# Recognition of the Tdi1 C-terminal domain by a minibinder

A phenylalanine in a loop, neighboured by a leucine on a helix, marked the site examined here. The target was a T6SS immunity protein Tdi1 C-terminal domain-containing protein from Burkholderiales.

Target sequence: MNLSDALLHPSEYDGAEISAYWQPVIGDNSSVLHVSVFGNLFLLNEQGHVLLLDSWSGDIHGVSESYEQYKTDVGTDPEFFRSWFLTDLIELLDAGGMTRGAGQVFAPFVSPALGGRLVLENFSTAPIKTYAALSSGEVLARRKV

Starting binder: MKRRRRFKDPEEKEEILKAILEKAIKTLEEFRKDPDALIEFVLKVAKSVPGVGSDLTFELIRRLRDLVTTLTWEEFQLLKALVSYYIKLFFV

The binder had 92 residues, so every residue numbered above 100 belongs to the target. Initially, binder Trp73, Phe76 and Lys80 gathered around target Phe109, while Val42, Leu43, Trp73 and Gln77 met target Leu134. All structures and binding outcomes here were computed, not measured. Each step began from the best design so far, called the current lead.

## Step 1: Leu43Met and Phe76Leu

With Leu43Met and Phe76Leu, predicted binding deteriorated sharply relative to the starting design. Leu43 had rested against target Leu134, and Phe76 against Phe109, but the variant could not be placed reliably. Both replacements were hydrophobic, which suggested that side-chain shape mattered at one or both positions.

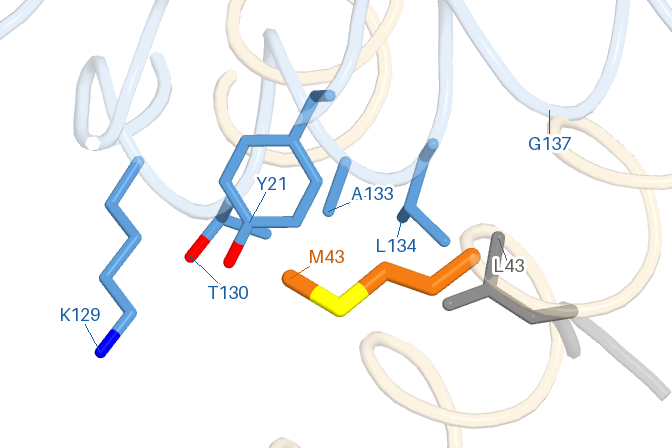
Leu43Met overlaid on the earlier pose near target Tyr21, Thr130, Ala133 and Leu134, with the old side chain gray, the new one orange and target residues blue. These views use one predicted model apiece and draw its polar contacts as dashes; the description keeps to bonds found in a majority of the models.

## Step 2: Lys47Glu and Phe76Met

The binder was changed by Lys47Glu and Phe76Met, and a large predicted impairment followed. No dependable complex emerged. Lys47 had lacked a steady partner, so loss of the aromatic ring beside target Phe109 was a plausible cause, although the charge reversal could not be excluded.

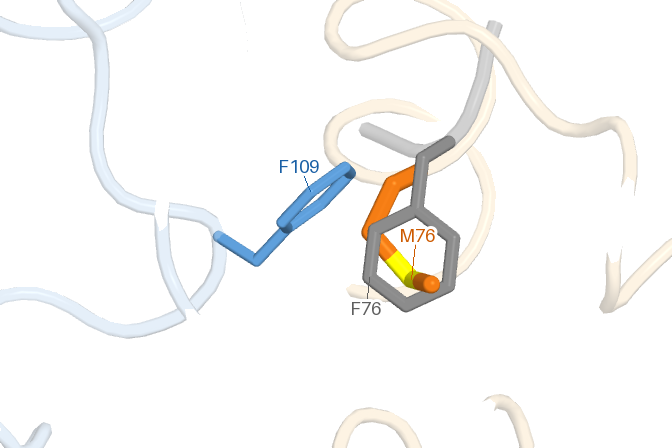
Phe76Met beside target Phe109.

## Step 3: Ala46Gln, Arg62Phe and Glu74Leu

When introduced together, Ala46Gln, Arg62Phe and Glu74Leu improved predicted binding. Ala46 had only grazed target Ala141, whereas the longer glutamine hydrogen-bonded to the Leu134 backbone and lay against Gly137. Glycine leaves a helix backbone accessible, which may have suited the amide.

Position 62 had no steady contact before or after. Leu74 brushed Thr130 and Leu134, where glutamate had leaned on Thr130, and binder Val68 newly reached Phe109. All three substitutions were carried forward, their individual contributions unresolved.

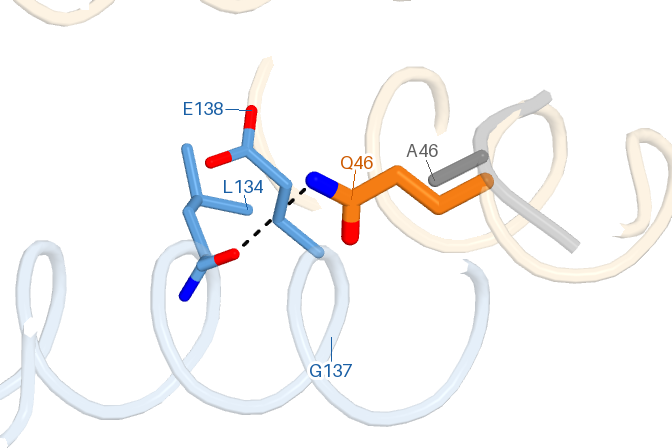
Ala46Gln with target Leu134, Gly137 and Glu138.

## Step 4: Val68Tyr and Thr72Asn

For Val68Tyr and Thr72Asn, the computed verdict was improvement, and both entered the current lead. Local contacts did not explain it: Tyr68 lost valine's contact with target Phe109, and Asn72 skimmed that ring as threonine had. Elsewhere, Gln46 reached Ala141, and the backbones of Gln46 and Lys47 hydrogen-bonded to Lys144. Ile39 left Thr130, while Val42 and Leu43 left Leu134, suggesting that the binder had shifted.

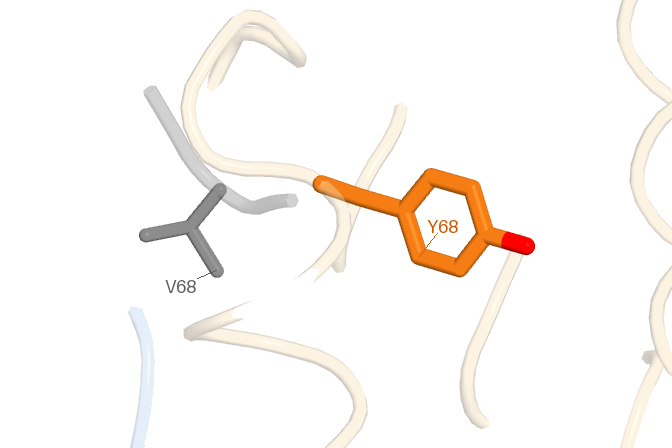
Val68Tyr, with the old binder overlaid on the new pose and no target residue close enough to draw.

## Step 5: Leu43Tyr, Gln46Arg and Phe62Tyr

Leu43Tyr, Gln46Arg and Phe62Tyr greatly weakened predicted affinity. In the current lead, Leu43 touched target Ala133, and Phe62 had settled against Val110, Gly115 and Gly116. Neither tyrosine found a steady partner. Arg46 formed a salt bridge with Glu138 and a hydrogen bond to the Leu134 backbone, but these apparently could not offset the losses, which extended to binder Ile61 and Arg65.

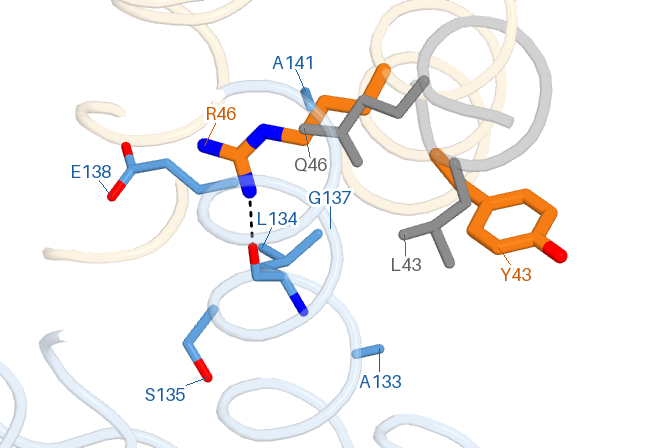
Gln46Arg and Leu43Tyr with target Ala133, Leu134, Gly137, Glu138 and Ala141.

## Step 6: Arg65His and Lys88Ala

The Arg65His and Lys88Ala variant seemed, in the model, to bind less strongly than the current lead. Histidine contacted target Phe109, Val110 and Asn122 but lacked arginine's hydrogen bond to the Glu121 backbone. Gln46 also lost Ala141 and Lys144. Position 88 had no steady partner in either form, so the lost interactions elsewhere offered a possible explanation.

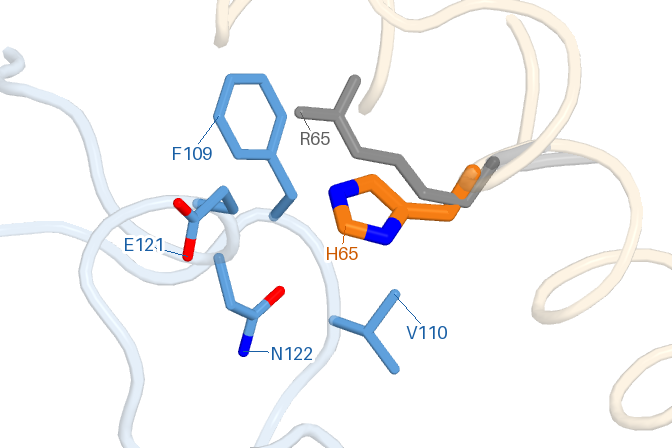
Arg65His with target Phe109, Val110, Glu121 and Asn122.

## Step 7: Asp66Glu and Leu79Val

With Asp66Glu and Leu79Val, predicted binding improved over the current lead, and both were kept. Neither position engaged the target steadily, before or after. However, Ile39 regained target Thr130, and Val42 and Leu43 returned to Leu134, while the Leu43 contact with Ala133 and the Gln46 contacts with Ala141 and Lys144 lapsed. These conservative substitutions may have acted indirectly, by adjusting how the binder's helices sat together.

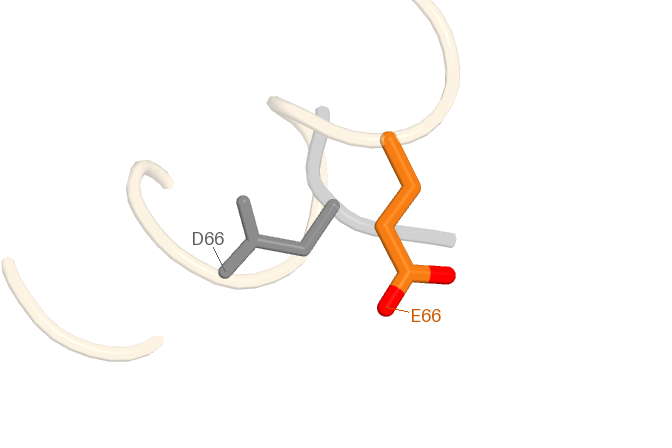
Asp66Glu, with no target residue near enough to be shown.

## Step 8: Val42Arg, Tyr68Glu and Lys80Ala

The binder next received Val42Arg, Tyr68Glu and Lys80Ala, and severe predicted impairment followed. In the current lead, Tyr68 now lay against target Phe109, Glu121 and Asn122, and Val42 against Leu134. Lys80 bonded to the Phe109 backbone and paired with Glu138. The variant had no reliable placement, plausibly because it put charges beside hydrophobic partners while removing a salt bridge.

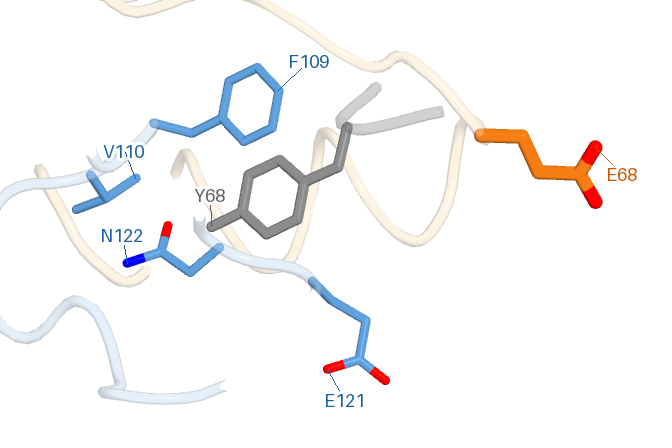
Tyr68Glu overlaid on the earlier pose, with target Phe109, Val110, Glu121 and Asn122.

## Step 9: Ile20Val and Arg65His

Introduced into this binder, Ile20Val and Arg65His greatly impaired modelled binding. Arg65 no longer had a steady partner in the current lead, whereas histidine touched target Phe109 and bonded to the Glu121 backbone. Yet Tyr68 lost Phe109, Ile61 lost Gly115 and Gln46 lost Glu138. Position 20 made no steady target contact, so any effect there was presumably indirect.

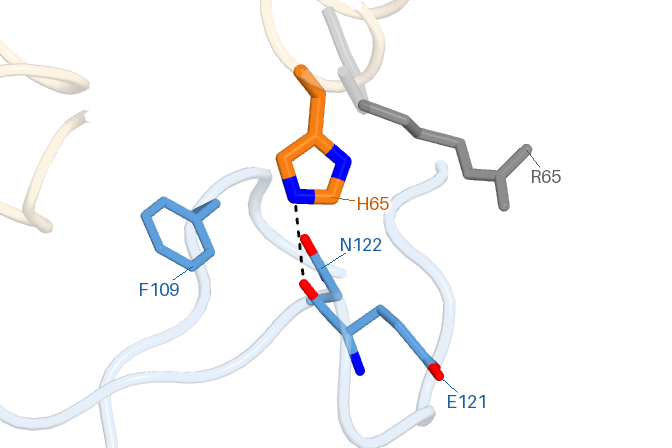
Arg65His with target Phe109, Glu121 and Asn122.

## Step 10: Pro50Gly and Arg65His

For Pro50Gly with Arg65His, the prediction was impairment. Loop position 50 only grazed the target in either form. His65 again engaged Phe109 and Glu121, while Tyr68 lost Phe109 and Ile61 lost Val110 and Gly115. Although never tested alone, His65 had now accompanied three setbacks, and its contacts may have come at the expense of others.

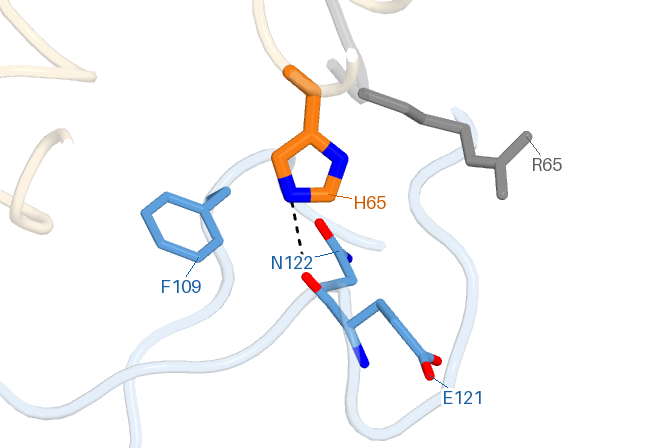
Arg65His beside target Phe109, Glu121 and Asn122.

## Step 11: Ile39Asp, Ile61Arg and Leu71Met

Ile39Asp, Ile61Arg and Leu71Met sharply weakened computed affinity, leaving no trustworthy bound arrangement. Ile39 had covered target Thr130, and Ile61 had met Val110 and Gly115, while Leu71 scarcely reached Phe109. Burying a charge costs favorable interactions with water, so the two isoleucine replacements were the likelier causes.

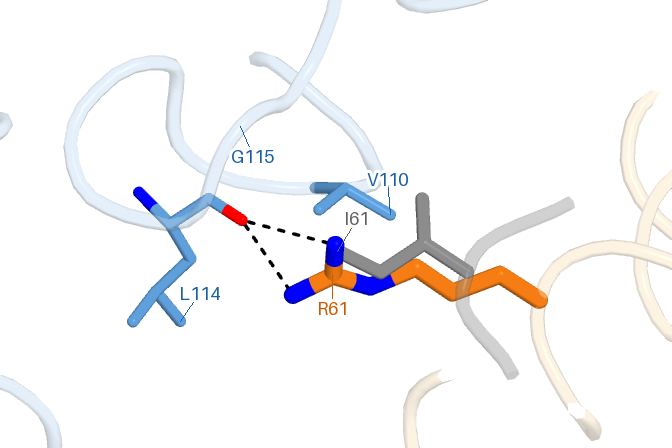
Ile61Arg with target Val110, Leu114 and Gly115.

## Step 12: Ile39Leu, Gly53Trp and Ser54Trp

The variant carrying Ile39Leu, Gly53Trp and Ser54Trp was expected to bind less strongly than the current lead. Leu39 preserved the contact with target Thr130. Trp53 found no steady partner, and Trp54 lay on Ala141 where serine had met Arg142. Gln46, Ile61 and Tyr68 also lost contacts, suggesting that the bulkier loop disturbed the wider fit.

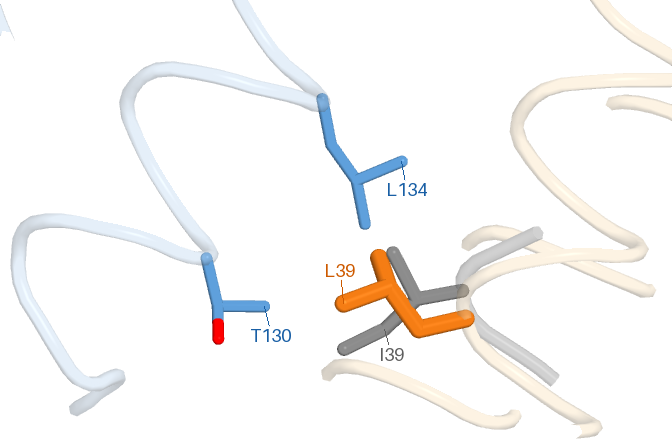
Ile39Leu with target Thr130 and Leu134.

## Step 13: Ser54Lys, Tyr68Asn and Lys80Trp

With Ser54Lys, Tyr68Asn and Lys80Trp, predicted binding fell far below that of the current lead. Lys54 reached target Leu114, but Asn68 and Trp80 held nothing steadily. Asparagine was probably too short to replace the ring, and tryptophan could not reproduce lysine's salt bridge with Glu138. The hydrogen bonds from Gln46 and Gly51 to the target helix also disappeared.

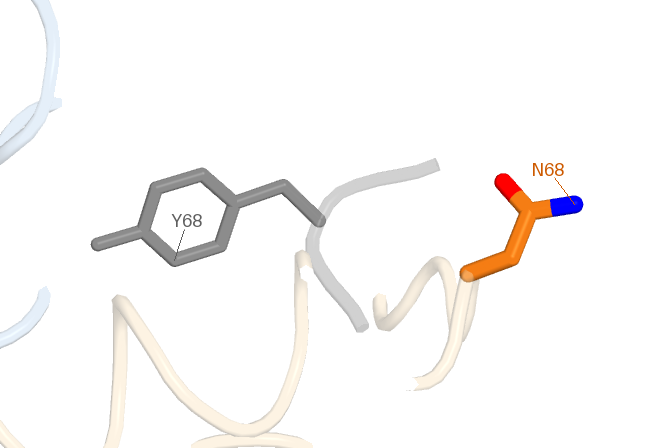
Tyr68Asn, with the old binder overlaid on the new pose and no target residue within drawing range.

## Step 14: Pro50Gln and Phe76Tyr

The binder was altered by Pro50Gln and Phe76Tyr, and the computed result was a large impairment. Tyr76 retained target Phe109 and Val110, and position 50 stayed peripheral, so local contacts gave little explanation. Elsewhere, Gln46 lost Glu138, Ile61 lost Gly115 and Tyr68 lost Phe109, though other contacts formed. Either the added hydroxyl or a loop freed from proline could have been responsible.

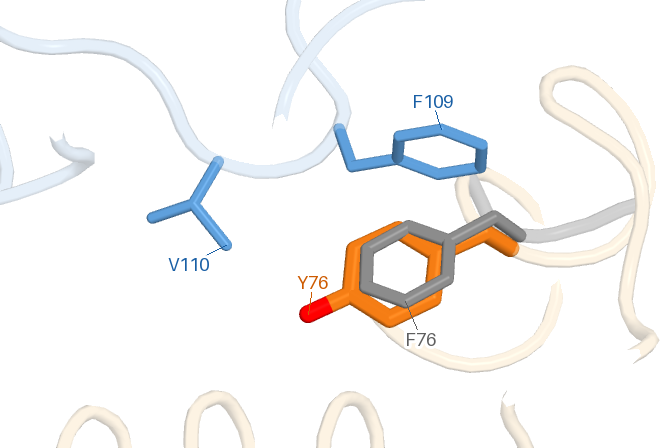
Phe76Tyr with target Phe109 and Val110.

## Step 15: Tyr68Phe and Lys88Arg

When introduced, Tyr68Phe and Lys88Arg had essentially no effect on predicted binding, and the current lead was retained. Phe68 kept target Phe109, Glu121 and Asn122 and added Val110, but lacked the hydrogen bond to Asn122. Since position 88 still had no steady partner, the ring at 68 appeared to matter more than its hydroxyl.

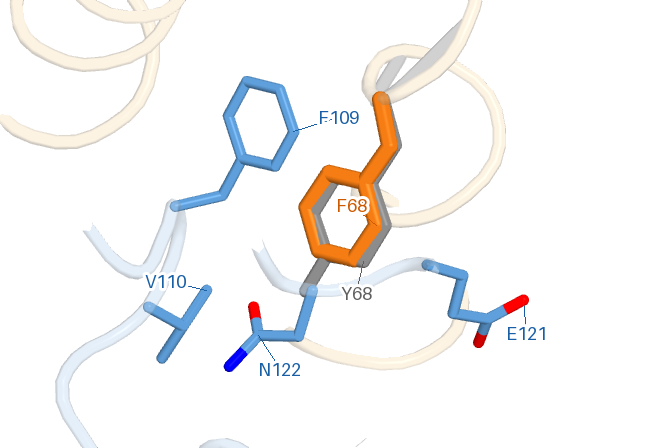
Tyr68Phe with target Phe109, Val110, Glu121 and Asn122.

## Step 16: Leu43Asn and Gln77Glu

For Leu43Asn and Gln77Glu, the modelled outcome was severe impairment. Polar Asn43 only skimmed target Ala133 and Leu134. Glu77 still met Leu134, but it lost glutamine's hydrogen bond to the Phe109 backbone and brought a negative charge close to Glu138. Repulsion and poorer hydrophobic contact may both have contributed.

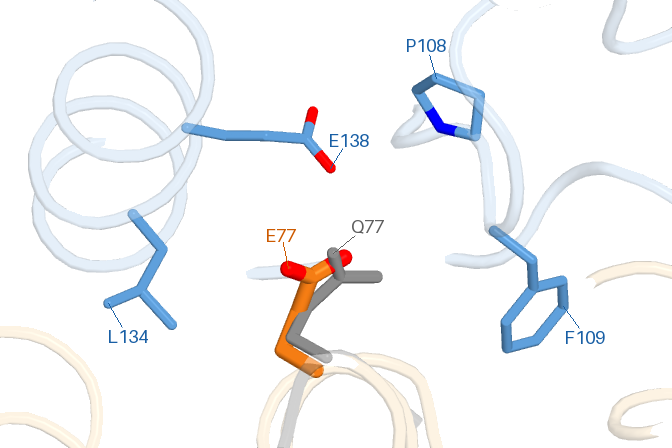
Gln77Glu with target Pro108, Phe109, Leu134 and Glu138.

## Step 17: Gly53Leu, Trp73Thr and Lys80Asn

Gly53Leu, Trp73Thr and Lys80Asn greatly weakened predicted affinity, and no credible complex was obtained. Trp73 had nestled among target Ala107, Phe109, Ser124, Ala126, Thr130, Tyr131 and Leu134, hydrogen-bonding to the Pro108 backbone. Threonine probably could not fill that space. Its effect could not be separated from the loss of Lys80's charge or the added bulk in the loop.

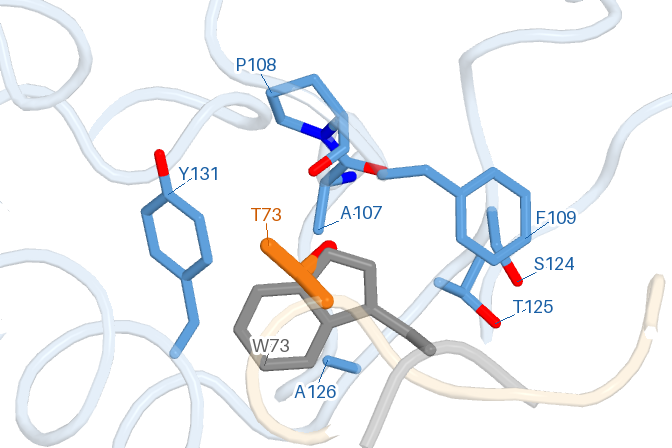
Trp73Thr overlaid on the earlier pose, with target Ala107, Pro108, Phe109, Ser124, Ala126 and Tyr131.

## The resulting design and the target's preferences

The best design came from step 7 and was predicted to bind far better than the start. It carried Ala46Gln, Arg62Phe, Asp66Glu, Val68Tyr, Thr72Asn, Glu74Leu and Leu79Val.

Final binder: MKRRRRFKDPEEKEEILKAILEKAIKTLEEFRKDPDALIEFVLKVQKSVPGVGSDLTFELIFRLRELYTTLNWLEFQLVKALVSYYIKLFFV

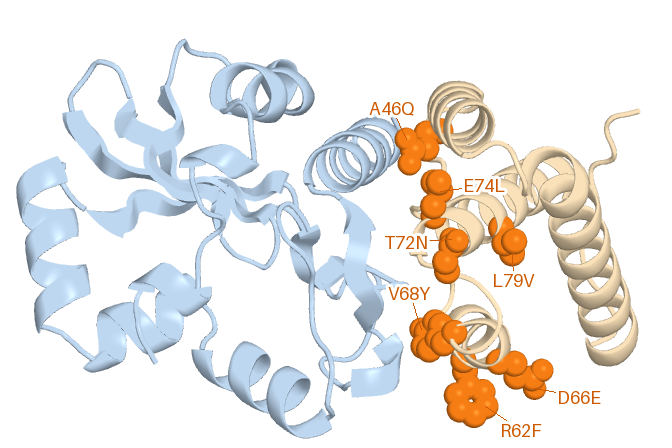
The final complex, with the target pale blue, the binder pale orange and side chains that differ from the start as orange spheres.

The predictions favored aromatic binder residues around target Phe109: tryptophan at 73, phenylalanine at 76, and tyrosine or phenylalanine at 68. They also favored aliphatic side chains at 39, 42 and 43 against Thr130 and Leu134, and at 61 against Val110 and Gly115. The preferred polar groups addressed the target backbone, with Gln46 bonding to Leu134 and both Gln77 and Lys80 to Phe109. Lys80 also complemented the charge of Glu138.

Because substitutions always came in groups, these preferences remained inferences. The predictions argued against charged or polar residues at the aliphatic positions, an acid near Glu138, smaller side chains at 68 or 73, and replacement of Phe76 or Lys80. They likewise discouraged histidine at 65 and bulky residues at 53 and 54, where new contacts came alongside the loss of established ones.